# Binder design against a PBS lyase HEAT-like repeat protein

The starting design is a 91-residue minibinder that lays its third helix across the target, with a little help from its first. The target is a PBS lyase HEAT-like repeat protein from Methanomicrobiales, possibly just one domain of it. All structures and outcomes here come from computer prediction, with no laboratory measurement.

Target sequence: MAAAAALGKSGNPSATAPLIHALSDPHPRVRRECIHALGRLGDSDAVPSLIAAIANADTETRIAGIAALGRIRDPRAIPSLISCLKDSDDRVRTGAADVLGRLGDPRAIGPLETLGSDPFSGVRESADAAIAKIRKRRVSHG

Starting design: SSKRLEKLVERREEAMQEMAKEGYKDPTEEELEEFIKKYQEKKEELKKEYEELVKEGEEEAEDAWVKLTVFAKVLEYFVKQMEEKIEKRKQ

Computed backbone of the complex, before any changes:
């Protein structure tokens, strides 16, 4: 992870580019493994490609993409993660709430509050926990 | 069984880091050829480990196949780039 990132800054190619290229593989398991690898690398250059890869993707790929964006922690993902709070799948909504809570951006509070009436208790609990994390971070700074 | 898969995943990560480190220097033609040889040897080693998991009937063989496939795509990308550097230096 650190060695690959350091080498990328020296002008040599990192694993980010070939993994982004492999996001087009016809096998969904291969695509999801590339998403996991991009998350582990932590290279924020992958963020636009990860956002695009989860658009119109199957549920498991959307879950993997949200997790990878959470590992990278680049704030450019926040609008897309907020959109995932409206996903049809409860696991996607739960994952997006968890990641937004960890990112700590107050822009997510309003959208997270809309999940208070979500039919799945796991989503409601994740949204409540995320709001608490975001507010706790604001108190610490203020 | 699951420990063998975990070791395969660790070898994949080590190979990716080693390949990236060696391929990111501005190496001599000899260093590029040695890198390509190491890549091919490592790829074959991981393929043999996967084939043993399949023979043993391990449930996790498909997961190992996916990880090997991603590893191969990354390494083939880097090998292709290195081959192009060698060809350009000869021109």
């Amino acid at each position: 992870m650190a060695a690959a990132a350091a080498l990328g800054k020296s002008g040599n190619p990192s694993a980010t580019a070939p993994l982004i290229h492999a996001l087009s593989d016809p096998h969904p398991r291969v695509r999801r493994e590339c998403i996991h690898a991009l998350g582990r690398l932590g290279d924020s250059d992958a963020v636009p490609s990860l956002i695009a890869a989860i658009a119109n993707a199957d549920t498991e790929t959307r879950i993997a993409g949200i997790a990878a964006l959470g590992r990278i922690r680049d704030p450019r993902a926040i609008p897309s993660l907020i959109s995932c709070l409206k996903d049809s799948d409860d696991r996607v909504r739960t994952g997006a709430a968890d990641v937004l809570g960890r990112l700590g951006d107050p822009r997510a509070i309003g959208p997270l509050e809309t999940l208070g009436s979500d039919p799945f208790s796991g989503v409601r609990e994740s949204a409540d926990a995320a709001i608490a994390k975001i507010r706790k971070r604001r108190v610490s700074h203020g | 069984s699951s420990k063998r898969l975990e070791k395969l995943v660790e070898r994949r990560e080590e190979a990716m880091q080693e390949m990236a480190k060696e391929g990111y220097k501005d190496p001599t033609e000899e260093e590029l050829e040695e890198f390509i040889k190491k890549y091919q040897e490592k790829k074959e080693e991981l393929k043999k480990e996967y084939e043993e998991l399949v023979k043993e009937g391990e449930e996790e063989a498909e997961d190992a196949w996916v990880k090997l496939t991603v590893f191969a795509k990354v390494l083939e990308y880097f090998v292709k780039q290195m081959e192009e550097k060698i060809e350009k230096r000869k021109q």

On helix 3, the binder's Val66, Thr69 and Val70 together cover the target's Arg29, Val30, Glu33 and Cys34, while its Val74, Tyr77 and Phe78 gather around the target's Pro18. Binder residues Arg12, Glu62 and Lys73 form salt bridges with target residues Glu33, Arg29 and Asp25, respectively. The binder's Tyr24 rests on the target's Pro13.

Each trial makes substitutions in the parent, the best binder so far, and is compared with it.

## Trial 1

What does Glu76Gln do? Glu76, on helix 3, has no lasting contact with the target.

Result: The predicted effect is strongly positive, and this becomes the parent. Gln76 makes no lasting contact either, but the binder repositions: its Met16 meets the target's Glu33, and its Lys21 and Glu22 reach the target's Ser10. Removing a negative charge may favor this pose, though no direct contact explains the gain.

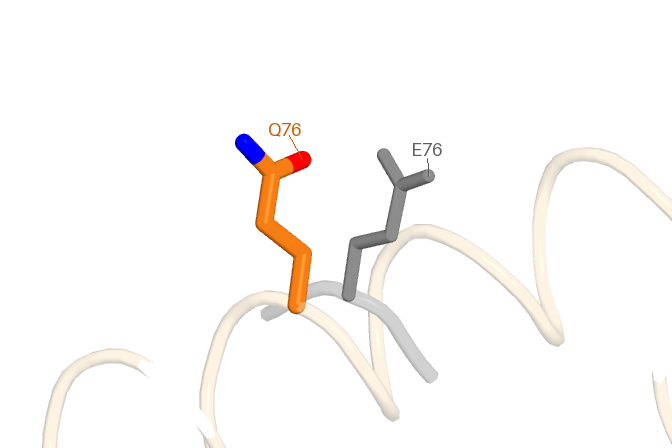
Glu76Gln, with the old binder overlaid on the new pose and no target residue near enough to draw; close-ups show old side chains gray, new ones orange and target residues blue. Each close-up shows one of several predicted models, with close polar atoms joined by dashes; the description keeps to bonds found in a majority of the models.

## Trial 2

How does Lys73Tyr fare? Lys73, on helix 3, lies against the target's Ala22, Asp25 and Val30 and forms a salt bridge with Asp25.

Result: The variant is far inferior by the score. Tyr73 touches the target's His21 and Ala22 and hydrogen-bonds to Asp25, but leaves Val30. The pose moves, undoing the helix 1 contacts just gained. A neutral hydroxyl is probably a poor replacement for a positive charge beside aspartate.

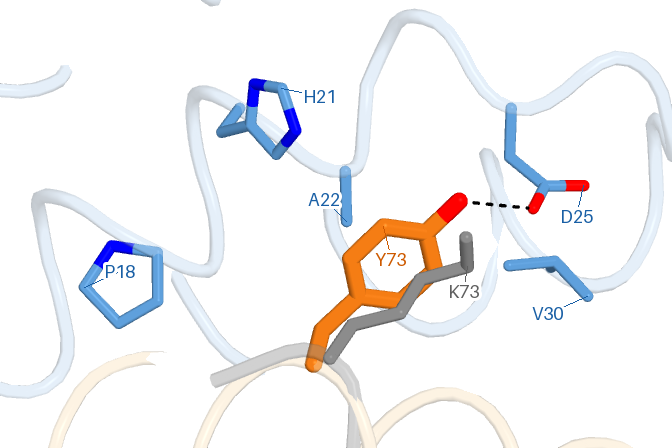
Lys73Tyr with the target's Pro18, His21, Ala22, Asp25 and Val30.

## Trial 3

What follows from Val9Thr and Tyr24Arg, both on helix 1? Val9 makes no regular contact. Tyr24 lies along the target's Gly11, Asn12 and Pro13, hydrogen-bonding to the backbone at Gly11, Asn12 and Ser14.

Result: The predicted effect is positive, and both substitutions carry forward. Thr9 stays off the target. Arg24 keeps only the backbone-to-backbone bonds to the target's Asn12 and Ser14, and the binder lets go of the target's Ser10. The ring seems dispensable, but these losses do not explain the gain, and neither substitution can be credited alone.

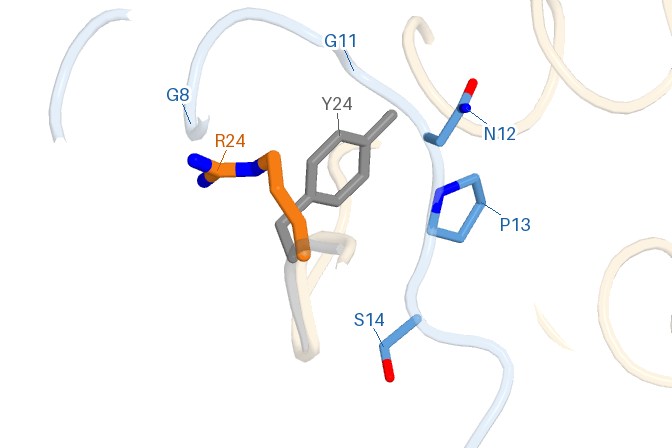
Tyr24Arg with the target's Gly8, Gly11, Asn12, Pro13 and Ser14.

## Trial 4

What happens with Tyr77Trp? Tyr77, on helix 3, rests on the target's Ala17 and Pro18.

Result: By the score, this design is much inferior to the parent. Trp77 keeps both contacts and adds the target's His21, while the binder's Met16 loses the target's Glu33. The larger ring may disturb the fit elsewhere.

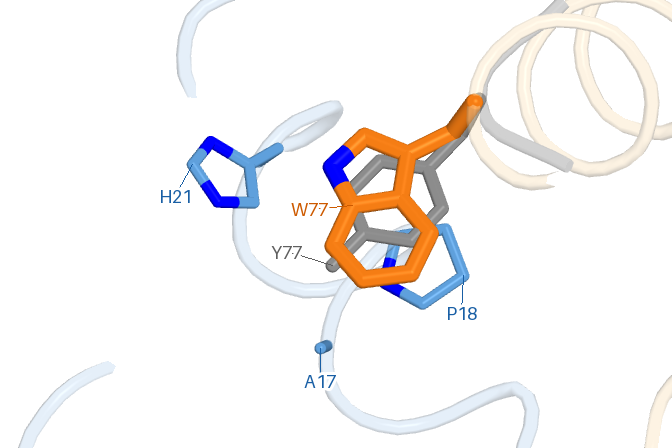
Tyr77Trp with the target's Ala17, Pro18 and His21.

## Trial 5

How do Leu32Val and Val70Lys perform? Leu32, on helix 2, touches the target's Pro13. Val70, on helix 3, sits against the target's Val30, Glu33 and Cys34.

Result: The pair has a large negative predicted effect. The binder cannot be placed reliably, so no new contacts can be read. Burying lysine's charge in a largely nonpolar site is a plausible cause, although shortening Leu32 may also matter.

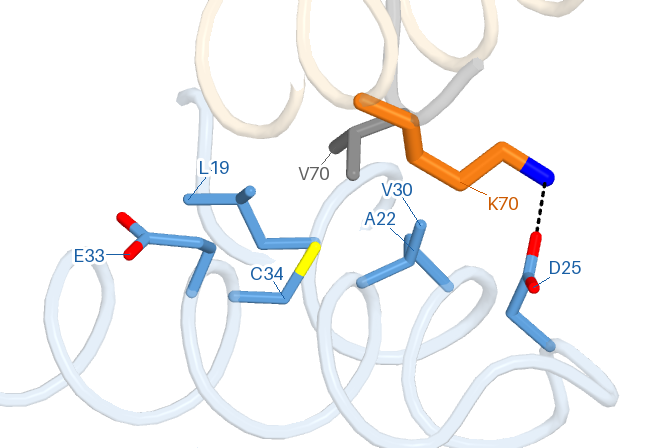
Val70Lys with the target's Leu19, Ala22, Asp25, Val30, Glu33 and Cys34.

## Trial 6

What does Phe78Leu do? Phe78, on helix 3, covers the target's Pro13, Ser14 and Pro18.

Result: The predicted effect is sharply negative. The binder shifts, and Leu78 touches only the target's Leu7. The binder's Arg24 loses its backbone bonds, and its Met16 loses contact too. Prolines stack well against broad aromatic faces, which leucine lacks, so being nonpolar is apparently not enough.

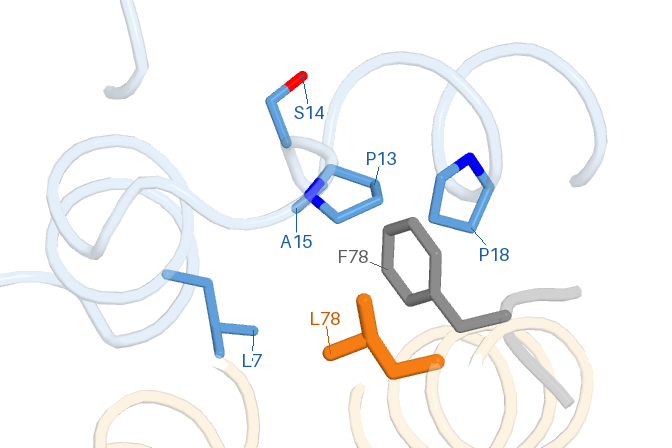
Phe78Leu with the target's Leu7, Pro13, Ser14, Ala15 and Pro18.

## Trial 7

What comes of Met16Lys and Thr69Ile? Met16, on helix 1, leans on the target's Glu33, and Thr69, on helix 3, on its Val30.

Result: This variant is far inferior by the score. Ile69 still touches the target's Val30, but Lys16 forms no stable contact, despite the chance to pair with Glu33. The binder moves toward the target's Ala3 and Leu7, giving up the backbone bonds of its own Arg24. Either substitution could drive the move.

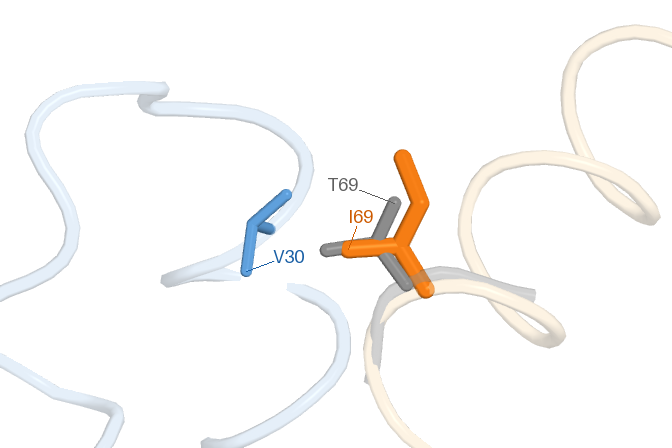
Thr69Ile with the target's Val30.

## Trial 8

How do Phe35Leu and Phe78His fare? Phe35, on helix 2, contacts the target's Asn12 and Pro13, while Phe78 spans its Pro13, Ser14 and Pro18.

Result: Together they have a strongly negative predicted effect. In a shifted pose, Leu35 is off the target and His78 touches only the target's Ser14. Both prolines lose these aromatic partners. Histidine may be too small and polar here, though its share of the loss is unknown.

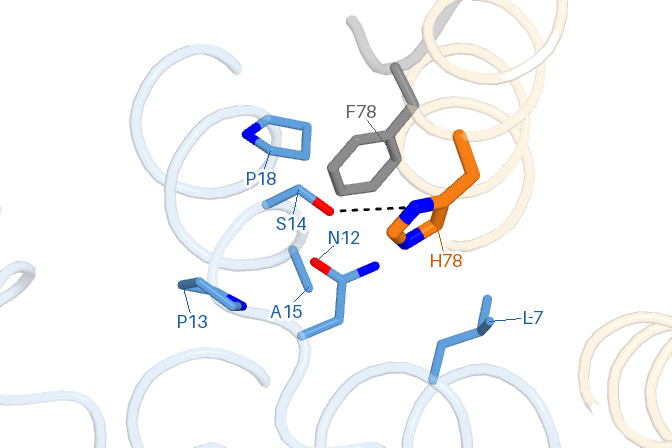
Phe78His with the target's Leu7, Asn12, Pro13, Ser14, Ala15 and Pro18.

## Trial 9

What happens with Leu32Tyr and Val70Met? Leu32 meets the target's Pro13, and Val70 its Val30, Glu33 and Cys34.

Result: The parent is far superior by the score. Tyr32 keeps the target's Pro13, and Met70 trades its Val30 for its Leu19. The binder's Met16 comes away from the target's Glu33. Position 70 may need a compact side chain, but both of its variants come with a change at position 32, leaving the cause open.

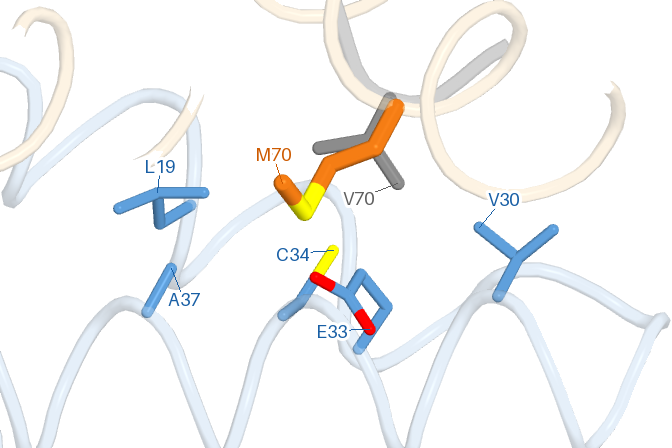
Val70Met with the target's Leu19, Val30, Glu33, Cys34 and Ala37.

## Trial 10

What is the effect of Phe35Glu? Phe35 lies against the target's Asn12 and Pro13.

Result: A large negative effect is predicted. Glu35 touches the same residues, yet the pose changes, and the binder's Met16 contact and Arg24 backbone bonds disappear. As in trial 8, losing this ring may remove support near the target's loop.

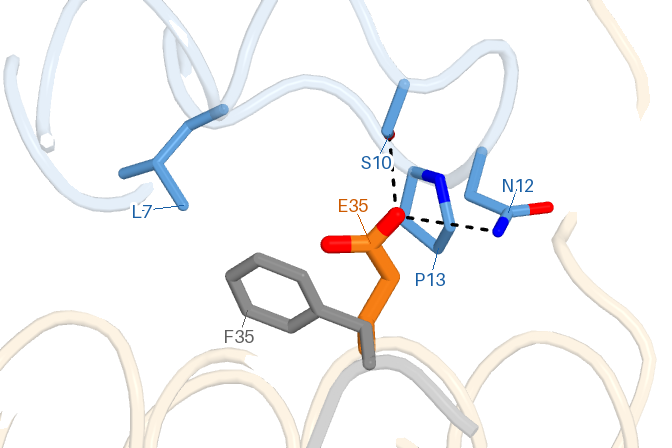
Phe35Glu with the target's Leu7, Ser10, Asn12 and Pro13.

## Trial 11

How does Met19Gln perform? Met19, on helix 1, only grazes the target's Ala15, Leu19 and Ala37.

Result: The design is inferior by the score. Gln19 holds no contact, the binder slides toward the target's Ala3 and Ala6, and the salt bridge from its Lys67 to the target's Glu33 breaks. Even light contact with this nonpolar patch may suit methionine better than a polar amide.

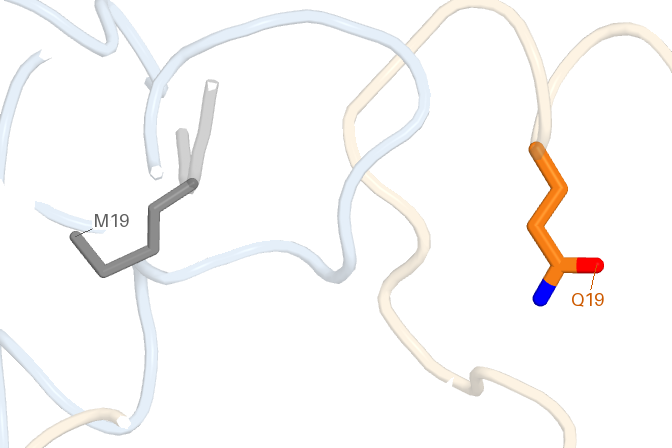
Met19Gln, with the old binder overlaid on the new pose and no target residue near enough to draw.

## Trial 12

What do Arg24Lys, Pro27Val and Phe78Trp do? Arg24 bonds to the target's backbone at Asn12 and Ser14. Pro27, in a binder loop, touches the target's Pro13, and Phe78 covers its Pro13, Ser14 and Pro18.

Result: The predicted effect is roughly neutral, and the parent stays. Lys24 and Val27 lose contact, while Trp78 keeps the target's Pro18. In the altered pose, the binder's Arg12 gains a salt bridge to the target's Glu33, perhaps offsetting the losses. A large aromatic at position 78 seems tolerable in this combination.

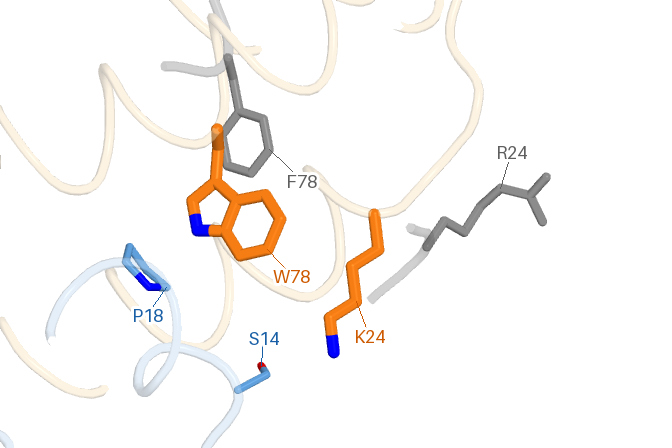
Arg24Lys and Phe78Trp with the target's Ser14 and Pro18, the old binder overlaid on the new pose.

## Trial 13

What follows from Glu59Val, Trp65Glu and Glu84Lys? Trp65, on helix 3, touches the target's His27 and Val30. Neither Glu59, in a loop, nor Glu84, on helix 3, has a lasting contact.

Result: This design is superior by the score and becomes the parent. None of the new residues stays in touch with the target. The binder settles differently, its Arg12 forming a salt bridge with the target's Glu33 as its Met16 contact there and its Arg24 backbone bonds lapse. Losing tryptophan's bulk or redistributing charge might allow this, but the substitutions are not tested separately.

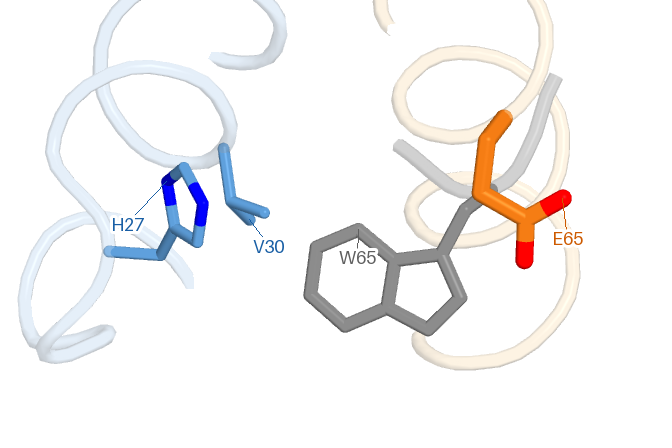
Trp65Glu with the target's His27 and Val30.

## Trial 14

How do Arg12Ser, Ala20Gln and Val66Trp fare? On helix 1, Arg12 pairs with the target's Glu33, close to its like-charged Arg40, and Ala20 touches its Pro13 and Ser14. Val66, on helix 3, meets the target's Arg29, Val30 and Glu33.

Result: The predicted effect is heavily negative. Ser12 loses contact, Gln20 moves to the target's Ala15, and Trp66 exchanges the target's Glu33 for His27. The binder's Gln17 also loses its hydrogen bond to the target's Ala15 backbone. The missing salt bridge and added bulk could both contribute.

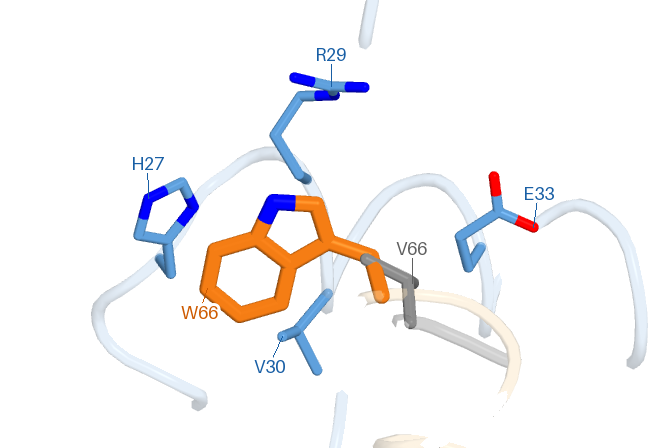
Val66Trp with the target's His27, Arg29, Val30 and Glu33.

## Trial 15

What comes of Arg12Met, Glu13Tyr and Tyr77Leu? Arg12 pairs with the target's Glu33. Glu13, also on helix 1, sits near that like charge, touches the target's Ala37 and forms a salt bridge with its Arg40. Tyr77 covers the target's Ala17, Pro18 and His21.

Result: The combination is inferior by the score. Met12 merely brushes the target's Glu33, and Leu77 loses its Ala17. Tyr13 hydrogen-bonds to the target's Glu33 and lies against His36, Ala37 and Arg40, which may not repay the loss of both salt bridges.

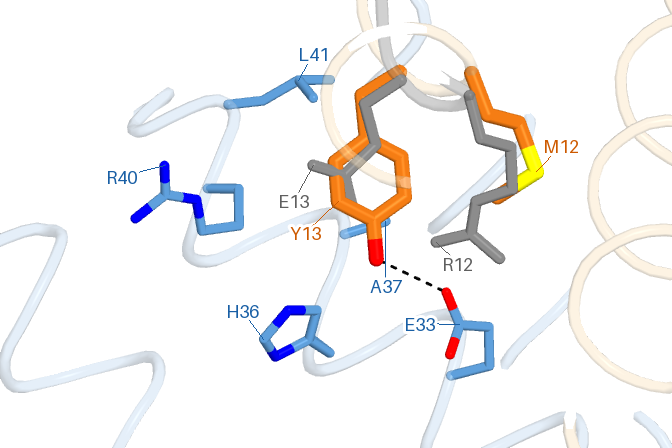
Glu13Tyr and Arg12Met with the target's Glu33, His36, Ala37, Arg40 and Leu41.

## Trial 16

What does Lys21Val do? Lys21, on helix 1, rests on the target's Pro13.

Result: The score is essentially unchanged, so the parent is kept. Val21 only skims the proline, suggesting that this contact contributes little.

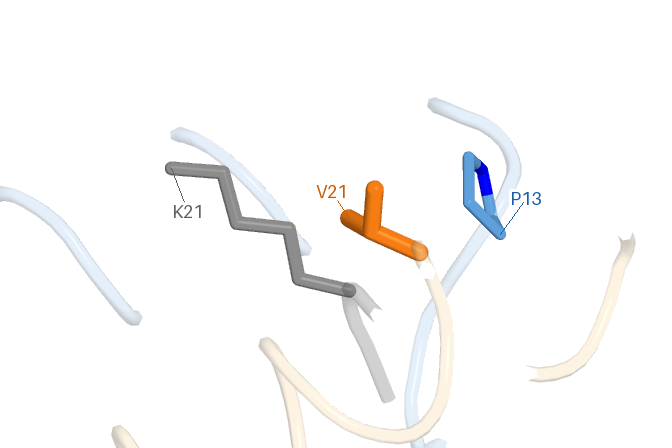
Lys21Val with the target's Pro13.

## Trial 17

What happens with Met16Ser, Lys73Tyr and Phe78Thr? Met16 now lightly touches the target's Ala15 and Leu19. Lys73 pairs with the target's Asp25 and contacts its Val30, while Phe78 sits on its Pro18.

Result: The predicted effect is strongly negative. Ser16 just brushes the target's Ala15, Tyr73 touches only its Ala22, and Thr78 is out of contact. Losing the salt bridge and the ring probably both matter, in line with trials 2 and 6.

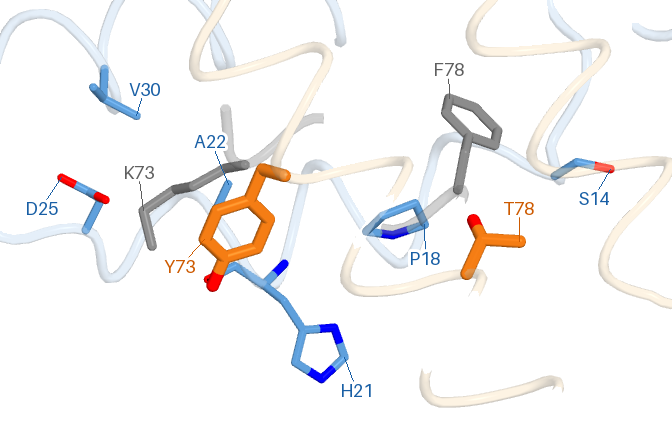
Lys73Tyr and Phe78Thr with the target's Ser14, Pro18, His21, Ala22, Asp25 and Val30.

## Trial 18

How do Arg12Asn, Glu13Tyr and Val74Tyr perform? Arg12 and Glu13 form salt bridges with the target's Glu33 and Arg40, respectively. Val74, on helix 3, fits against the target's Pro18 and Leu19.

Result: By the score, the variant is greatly inferior. Asn12 makes no contact, and Tyr13 again hydrogen-bonds to the target's Glu33. Tyr74 keeps valine's partners and bonds to the target's Ala15 backbone, but the pose shifts and the binder's Gln17 loses its own bond there. Crowding may compound the loss of the charge pairs.

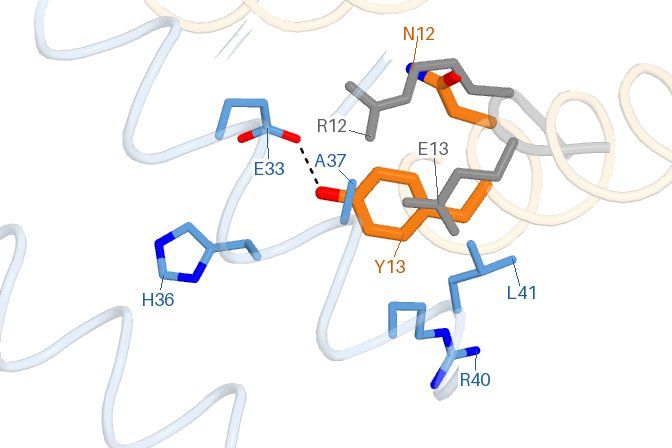
Glu13Tyr and Arg12Asn with the target's Glu33, His36, Ala37, Arg40 and Leu41.

## What this target wants from a binder

The best design comes from trial 13 and carries Val9Thr, Tyr24Arg, Glu59Val, Trp65Glu, Glu76Gln and Glu84Lys. It is far superior to the start by the score, and its interface is predicted with confidence.

Final design: SSKRLEKLTERREEAMQEMAKEGRKDPTEEELEEFIKKYQEKKEELKKEYEELVKEGEVEAEDAEVKLTVFAKVLQYFVKQMEKKIEKRKQ

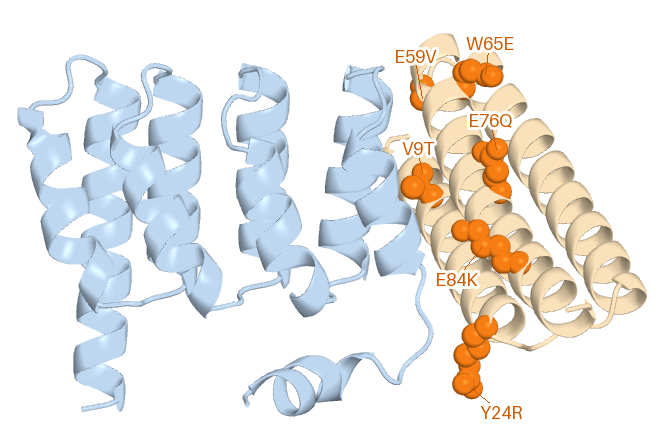
The final complex, with the target pale blue, the binder pale orange and side chains that differ from the start as orange spheres.

The predictions favor compact nonpolar residues along helix 3: Val66 and Val70 over the target's Val30, Glu33 and Cys34 region, and Val74 against its Pro18 and Leu19. Designs with larger residues here fare poorly, though always with other substitutions present. Around the target's Pro18, they favor tyrosine at binder position 77 and a large aromatic, such as phenylalanine, at 78.

They also favor complementary charges. The binder's Lys73 pairs with the target's Asp25, its Glu62 and Asp63 with Arg29, its Arg12 and Lys67 with Glu33, and its Glu13 with Arg40. Of these, only Lys73 is tested alone. The binder's Gln17 adds a hydrogen bond to the target's Ala15 backbone, and its Ala20 and Arg24 rest on the target's Pro13.

The predictions argue against trading salt bridges for neutral contacts, enlarging Tyr77, shrinking Phe78, or making the binder's Met19 or Phe35 polar. They favor exploring positions with little direct contact, as with Gln76 in place of glutamate, where a substitution may improve how the whole binder sits.